The target is UPF0235 protein OM076_24185 from Solirubrobacterales, or possibly one domain of it.

Target sequence: MTDVSVRLQPRARRDEVVGERAGAIVIRVTAPPVDGKANAALCALVARAAGVPPSRVSVVRGQTSRDKVVRVEGVDEELLKKALLSQSSN

Starting minibinder sequence: SAALRELRRAFRGFFSPRDYEETMRLVREEGISAAQLRRMASYARRLMAGDDEAYYDLNEIFEEANPRGFERYLPLARRNYRRLLARRARAAQ

Here is the predicted structure of the unmutated complex.
């Protein structure tokens, strides 16, 4: 299992991976930061990028913070970061 | 106490009357500094003005200022932010 640091930007115009900043991957989601909606959208985005089922992705720290740790089962760290950052439109 | 008056104005704009009273009780449980009160007010105003990242900031400052009361605060903040989002959605139709 792999943990990745994420900085989440909710209520964005579209879901996207912005890039890496200060050791965290900056990710935008359209979902609001309430009722777990932004966290669910984040996990879905990460699962799609990593090519794993959503059940293998969870927020393990920062449930109520923009700064989160996301856990992904079944993908190593290098591959996960490459998959996420290959989607960056910077 | 100017900071407390500022917070009251901001929180009255964000929370329903019932949730405002409960939230202010949680604020008064701890000796919260004037700086923390002003930050809370600023975050609430930013949130109401459409800066949705301020929701995270408001949660963070409240947890810092009253960690014991944070779990009681969260549902109040969540409920009222949901209502704000619903009002914005109706106005934008």
């Amino acid at each position: 299992m792999t943990d990745v640091s994420v900085r989440l930007q909710p209520r964005a115009r579209r879901d996207e991976v912005v890039g890496e900043r200060a050791g965290a991957i900056v990710i935008r989601v359209t979902a609001p930061p309430v009722d777990g909606k932004a966290n669910a959208a984040l996990c879905a985005l990460v699962a799609r990028a990593a090519g794993v089922p959503p059940s293998r992705v969870s927020v393990v720290r920062g449930q109520t913070s923009r700064d989160k740790v996301v856990r992904v089962e079944g993908v190593d760290e290098e591959l996960l970061k490459k998959a996420l950052l290959s989607q960056s439109s910077n | 106490s100017a900071a407390l008056r500022e917070l009251r104005r901001a929180f009255r704009g964000f929370f329903s009357p019932r949730d405002y009273e409960e939230t202010m009780r949680l604020v008064r449980e701890e000796g919260i500094s004037a700086a923390q009160l002003r930050r809370m007010a600023s975050y609430a105003r930013r949130l109401m003005a459409g800066d949705d990242e301020a929701y995270y900031d408001l949660n963070e400052i409240f947890e810092e200022a009253n960690p014991r009361g944070f779990e009681r605060y969260l549902p109040l903040a969540r409920r009222n932010y949901r209502r704000l989002l619903a009002r914005r959605a109706r106005a934008a139709q």

All structures here are computed models, so every effect on binding is a prediction and not a measurement.

Step 1 introduces p.Leu85Asp in binder helix 5 and is predicted to boost binding greatly. Leu85 rests against target Pro32, whereas Asp85 forms a salt bridge with target Arg11, suggesting that this site suits a negative charge better than a hydrophobic group. Among other shifts, binder Asn59 gains a hydrogen bond to the backbone of target Thr64. The variant becomes the best design so far.

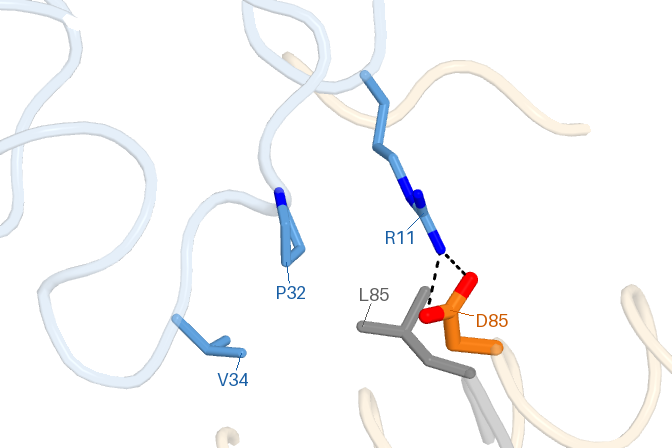
The p.Leu85Asp site with target Arg11, Pro32 and Val34, showing the old side chain in gray, the new one in orange and target residues in blue. In every panel, a dashed line is a polar contact in that particular model; the discussion ignores those that don't recur across predictions.

Step 2, p.Pro75Arg in helix 5, ranks better and is carried forward. Neither residue makes lasting contact with the target, so the effect may be indirect, perhaps because removing proline steadies the helix. Binder Glu53 also gains a salt bridge with target Arg7 while losing a backbone hydrogen bond to target Arg66.

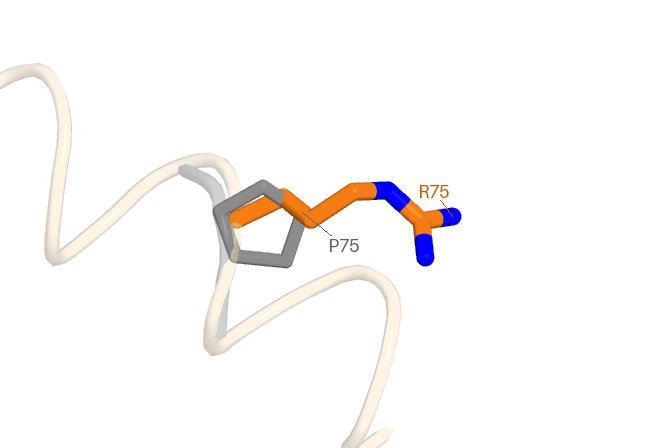
The p.Pro75Arg site, with no target residue near enough to draw.

Step 3 combines p.Glu53Ser and p.Glu60Met in helix 4 with p.Phe70Tyr in helix 5, giving a poorer predicted binder that is dropped. Ser53 gives up the salt bridge to target Arg7, and Met60 loses the glutamate's contacts with target Ser65 and the Arg66 backbone. Tyr70 adds a hydrogen bond to target Thr64, but the losses may outweigh it.

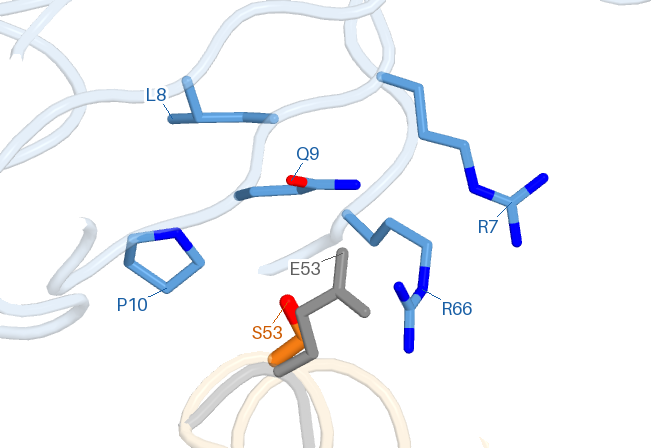
The p.Glu53Ser site with target Arg7, Leu8, Gln9, Pro10 and Arg66.

In step 4, p.Asn59Thr in helix 4 is predicted to diminish binding sharply and is set aside. Asn59 hydrogen-bonds to the backbone of target Thr64, which Thr59 only grazes. The shorter, branched side chain probably cannot place its polar group where the amide sits.

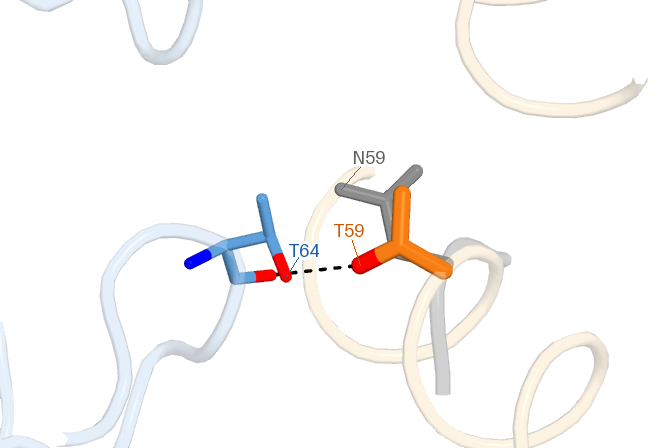
The p.Asn59Thr site with target Thr64.

With p.Ala34Arg, p.Asp57Ala and p.Arg82Tyr, step 5 is predicted to bind more tightly and becomes the best design so far. Binder position 34, in helix 3, stays clear of the target. In helix 4, Ala57 lies against target Arg66, whose salt bridge passes from binder Asp57 to binder Glu60. In helix 5, Tyr82 trades a salt bridge with target Asp35 for a hydrogen bond and close contact with target Val34 and Asp35. Binder Tyr56 also reaches target Lys68. No single mutation can be credited.

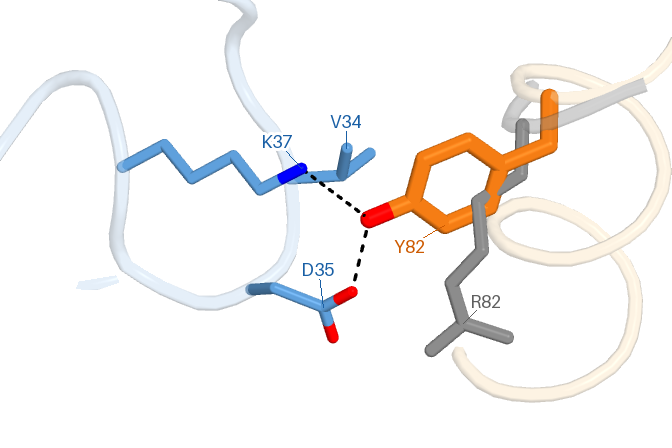
The p.Arg82Tyr site with target Val34, Asp35 and Lys37.

Step 6, p.Ser16Gly, leaves predicted binding essentially unchanged and is not kept. Neither side of this exchange, in a binder loop, engages the target.

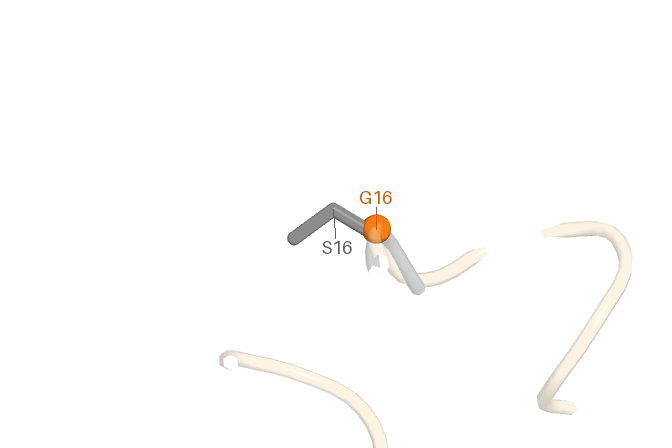
The p.Ser16Gly site, with no target residue within drawing range.

Step 7 makes p.Glu53Asp, p.Tyr55Val and p.Ala57Ser in helix 4, ranks about the same and is not adopted. Asp53 bridges to target Arg66 instead of Arg7, and Ser57 hydrogen-bonds to that same Arg66. Val55 keeps the tyrosine's contact with target Pro33 but not Val34. These gains and losses may cancel.

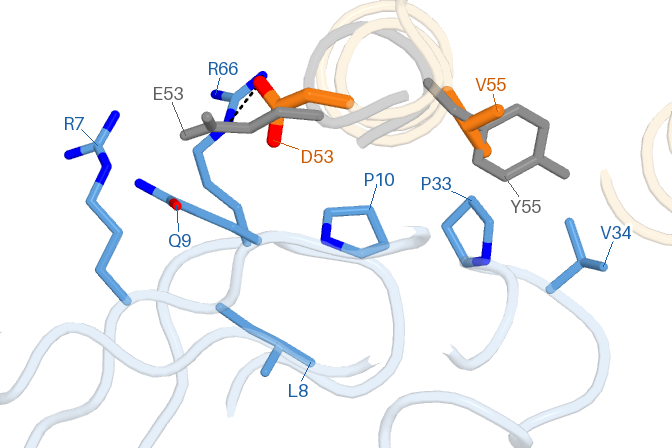
The p.Glu53Asp and p.Tyr55Val sites with target Arg7, Pro33, Val34 and Arg66.

Step 8 places p.Ser42Arg in helix 3, with no appreciable change in predicted binding. Neither residue holds a contact with the target, and Ser42 stays.

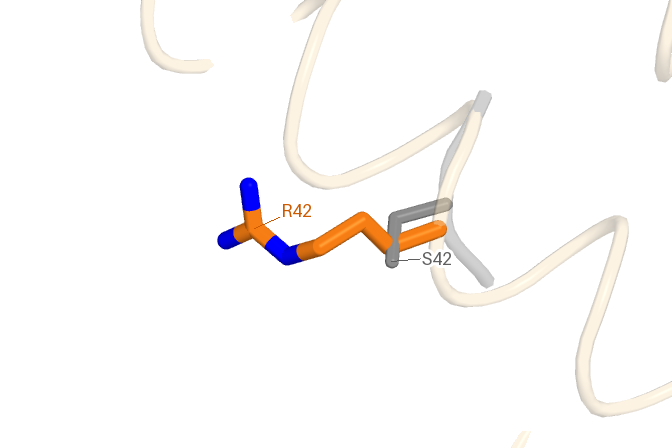
The p.Ser42Arg site, with no target residue close enough to show.

Step 9, p.Asp85Tyr, yields a far poorer predicted binder and is discarded. The variant cannot be placed reliably on the target, so its contacts are unknown. A bulky, neutral ring cannot reproduce the salt bridge from Asp85 to target Arg11, which plausibly explains the decline.

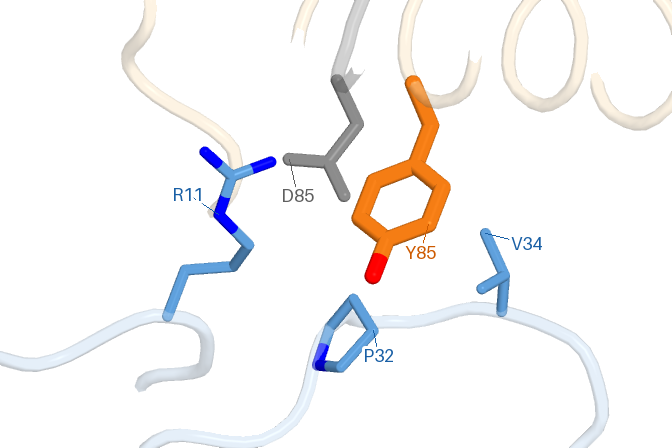
The p.Asp85Tyr site with target Arg11, Pro32 and Val34.

In step 10, p.Glu53Arg is predicted to diminish binding and is rejected. Glu53 pairs with target Arg7 and lies against target Arg66, whereas Arg53 contacts target Gln9 instead. A positive charge is probably unwelcome between these arginines.

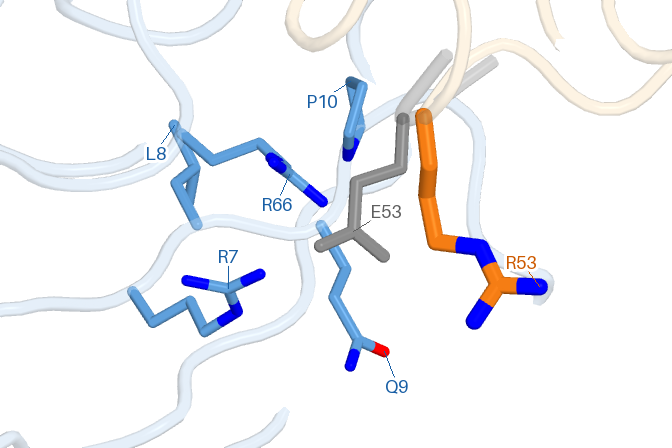
The p.Glu53Arg site with target Arg7, Gln9 and Arg66.

Step 11 joins p.Tyr56Gly, p.Ala57Asp and p.Asp85Leu, ranks far worse and is dropped. No dependable binding arrangement emerges. Glycine removes the ring that nestles among target Pro10, Pro33, Thr64, Ser65, Arg66 and Lys68, and it may also loosen helix 4. Asp57 restores the starting residue beside target Arg66, while Leu85 undoes the favorable mutation of step 1, so the cost of losing Tyr56 is not isolated.

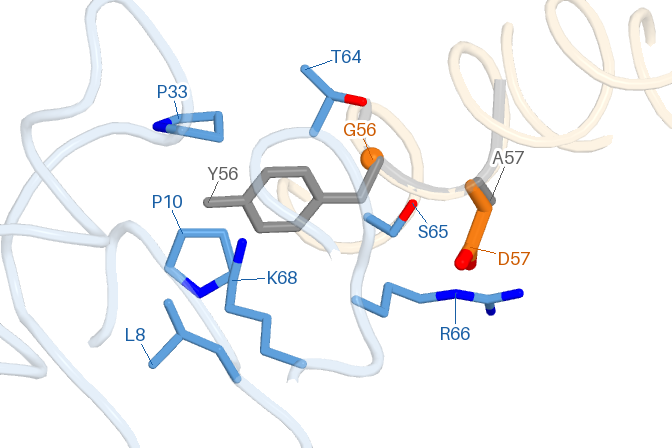
The p.Tyr56Gly and p.Ala57Asp sites, overlaid on the earlier design's pose, with target Pro10, Pro33, Thr64, Ser65, Arg66 and Lys68.

Step 12, p.Ala57Met, ranks level with the best design so far, which is retained. Methionine touches target Arg66 much as alanine does. The binder Glu53 bridge to target Arg7 and the binder Tyr56 contact with target Lys68 both disappear, suggesting that neither is indispensable.

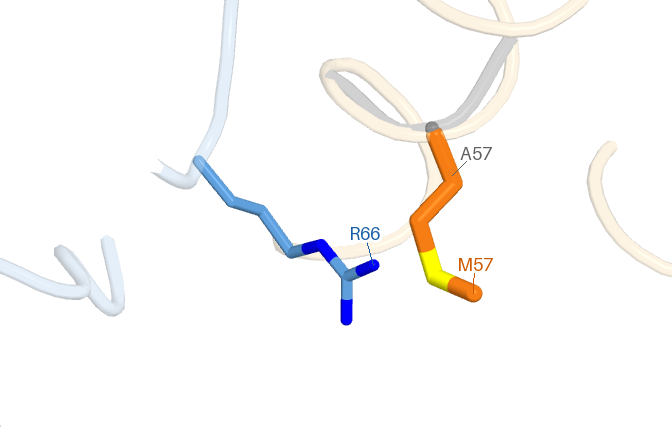
The p.Ala57Met site with target Arg66.

Step 13 carries p.Tyr43Phe, p.Tyr55Phe and p.Glu60Ala, is predicted to bind more weakly and is not kept. Position 43, in helix 3, loses only a glancing contact with target Arg66, and Phe55 preserves the contacts with target Pro33 and Val34. Ala60 forfeits both the salt bridge and the backbone hydrogen bond to target Arg66, making it the likeliest cause.

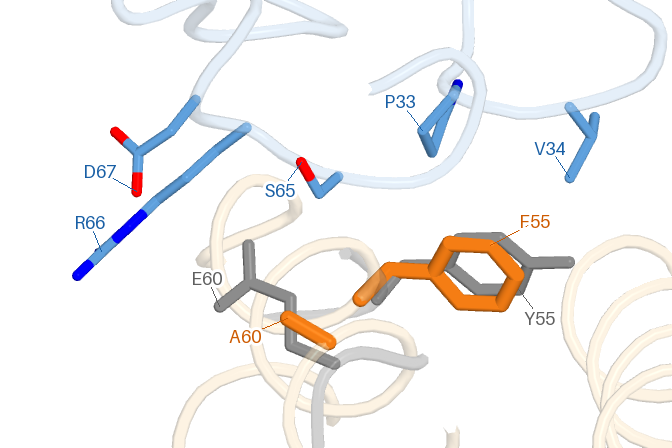
The p.Tyr55Phe and p.Glu60Ala sites with target Pro33, Val34, Ser65 and Arg66.

In step 14, p.Asn59Leu, p.Leu74Asn and p.Tyr81Ser together are predicted to diminish binding severely, and the variant is discarded. Its position on the target is uncertain. Leucine lacks the amide with which Asn59 bonds to the target Thr64 backbone. In helix 5, small polar residues replace Leu74, which abuts that threonine, and Tyr81, which covers target Pro32, Pro33 and Val34. Any of these could contribute.

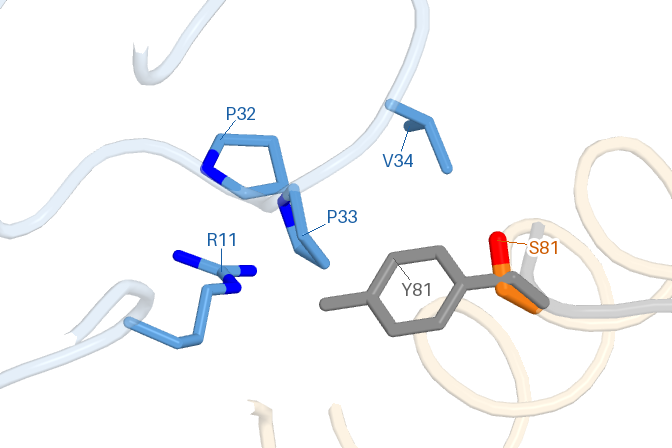
The p.Tyr81Ser site, overlaid on the earlier design's pose, with target Arg11, Pro32, Pro33 and Val34.

Step 15, p.Glu53Lys, ranks far worse and is rejected. Like arginine, lysine contacts target Gln9 in place of Arg7 and Arg66, again consistent with charge repulsion. The contacts do not explain why lysine costs more.

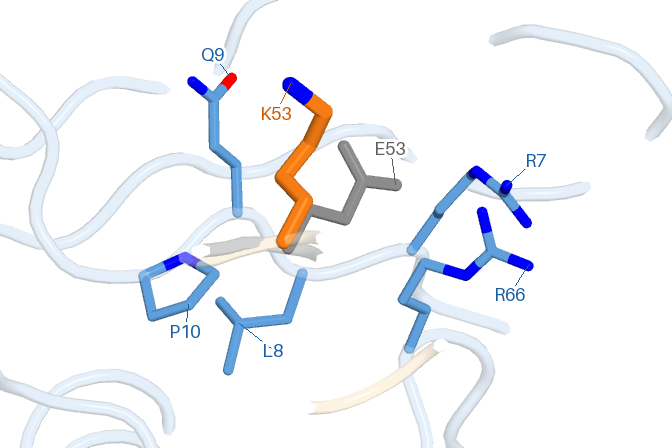
The p.Glu53Lys site with target Arg7, Gln9 and Arg66.

Step 16 brings together p.Ala57Ser, p.Glu60Ser and p.Leu74Phe, producing a poorer predicted binder that is set aside. Ser57 only brushes target Arg66, while Phe74 maintains contact with target Thr64. Ser60 hydrogen-bonds to target Ser65 but loses both of the glutamate's links to Arg66, which may account for the result.

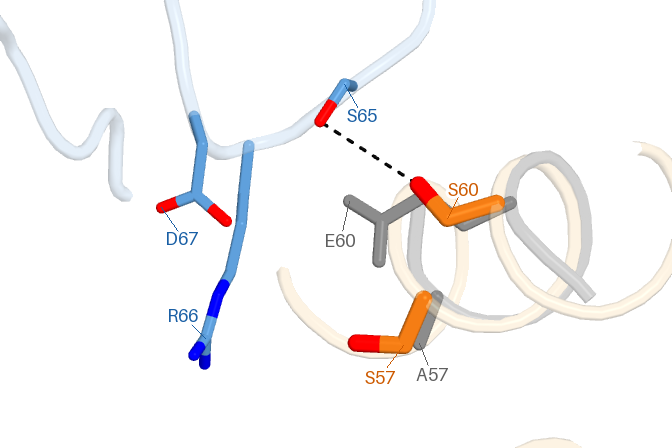
The p.Glu60Ser and p.Ala57Ser sites with target Ser65, Arg66 and Asp67.

In step 17, p.Glu60Gln is predicted to bind more weakly and is not adopted. Glutamine retains the contact with target Ser65 and the hydrogen bond to the target Arg66 backbone, but not the salt bridge. The charge itself therefore appears to matter, even though binder Glu53 now pairs with Arg66.

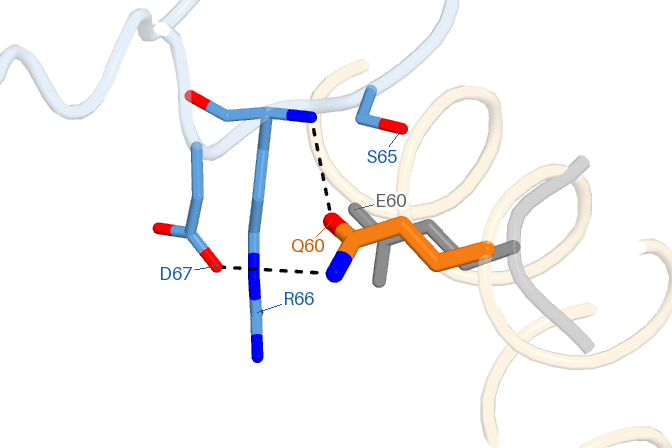
The p.Glu60Gln site with target Ser65, Arg66 and Asp67.

Step 18, p.Asp85Gln, is predicted to diminish binding greatly and is dropped. The salt bridge to target Arg11 becomes a neutral hydrogen bond, and a new bridge from binder Asp52 to that arginine does not compensate. Together with the leucine and tyrosine results, this points to a need for negative charge at position 85.

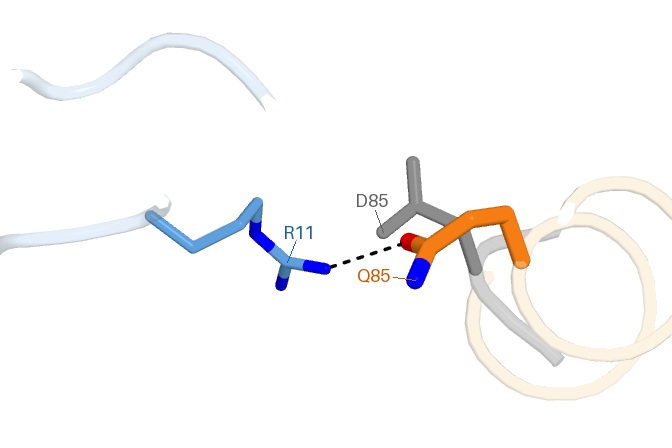
The p.Asp85Gln site with target Arg11.

Step 19 combines p.Glu53Gln, p.Glu60Thr and p.Leu74Asn, ranks far worse and is not kept. Gln53 contacts target Gln9 instead of Arg7 and Arg66, Thr60 merely skims target Ser65, and Asn74 loses touch with target Thr64. The loss of acidic partners for the target's arginines probably compounds the loss of hydrophobic contact.

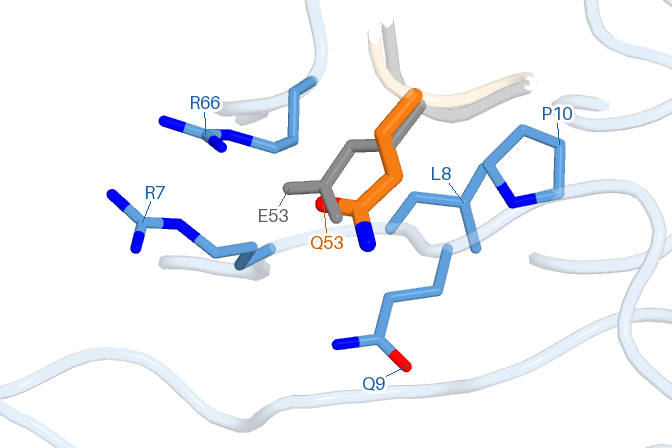
The p.Glu53Gln site with target Arg7, Gln9 and Arg66.

The best design overall is that of step 5, carrying p.Ala34Arg, p.Asp57Ala, p.Pro75Arg, p.Arg82Tyr and p.Leu85Asp. It is a far better predicted binder than the starting design, and its interface is modeled with confidence.

Final sequence: SAALRELRRAFRGFFSPRDYEETMRLVREEGISRAQLRRMASYARRLMAGDDEAYYALNEIFEEANPRGFERYLRLARRNYYRLDARRARAAQ

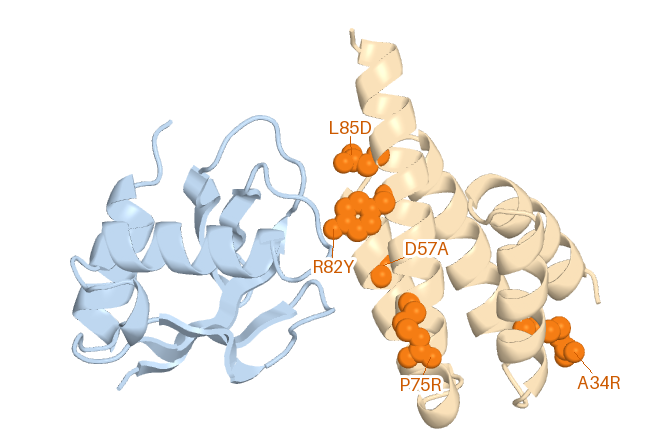
The final complex, with the target in pale blue, the binder in pale orange and side chains that differ from the start as orange spheres.

For this target, the predictions favor a binder whose helices 4 and 5 present acidic side chains to the target's arginines. The clearest preferences are Asp85 opposite target Arg11, Glu60 opposite target Arg66, and an acid at position 53 near target Arg7 and Arg66. They also favor Asn59, whose amide reaches the target Thr64 backbone.

Aromatic and hydrophobic residues complete the modeled interface. Binder Tyr56 sits between target Pro10, Pro33 and the Thr64 to Lys68 segment, and Leu74 meets target Thr64. Tyr55, Tyr81 and Tyr82 line the target loop from Pro32 to Asp35, where binder Arg78 adds a salt bridge to Asp35. These residues are never varied alone, so their individual importance is less certain. Away from the interface, arginine is favored over proline at binder position 75, while position 57 accepts alanine or methionine and the mutations at 16 and 42 make little difference.

The predictions argue against a positive charge at binder position 53, neutral replacements at 60 or 85, and threonine at 59. More tentatively, they discourage shrinking Tyr56 or Tyr81 and making Leu74 polar.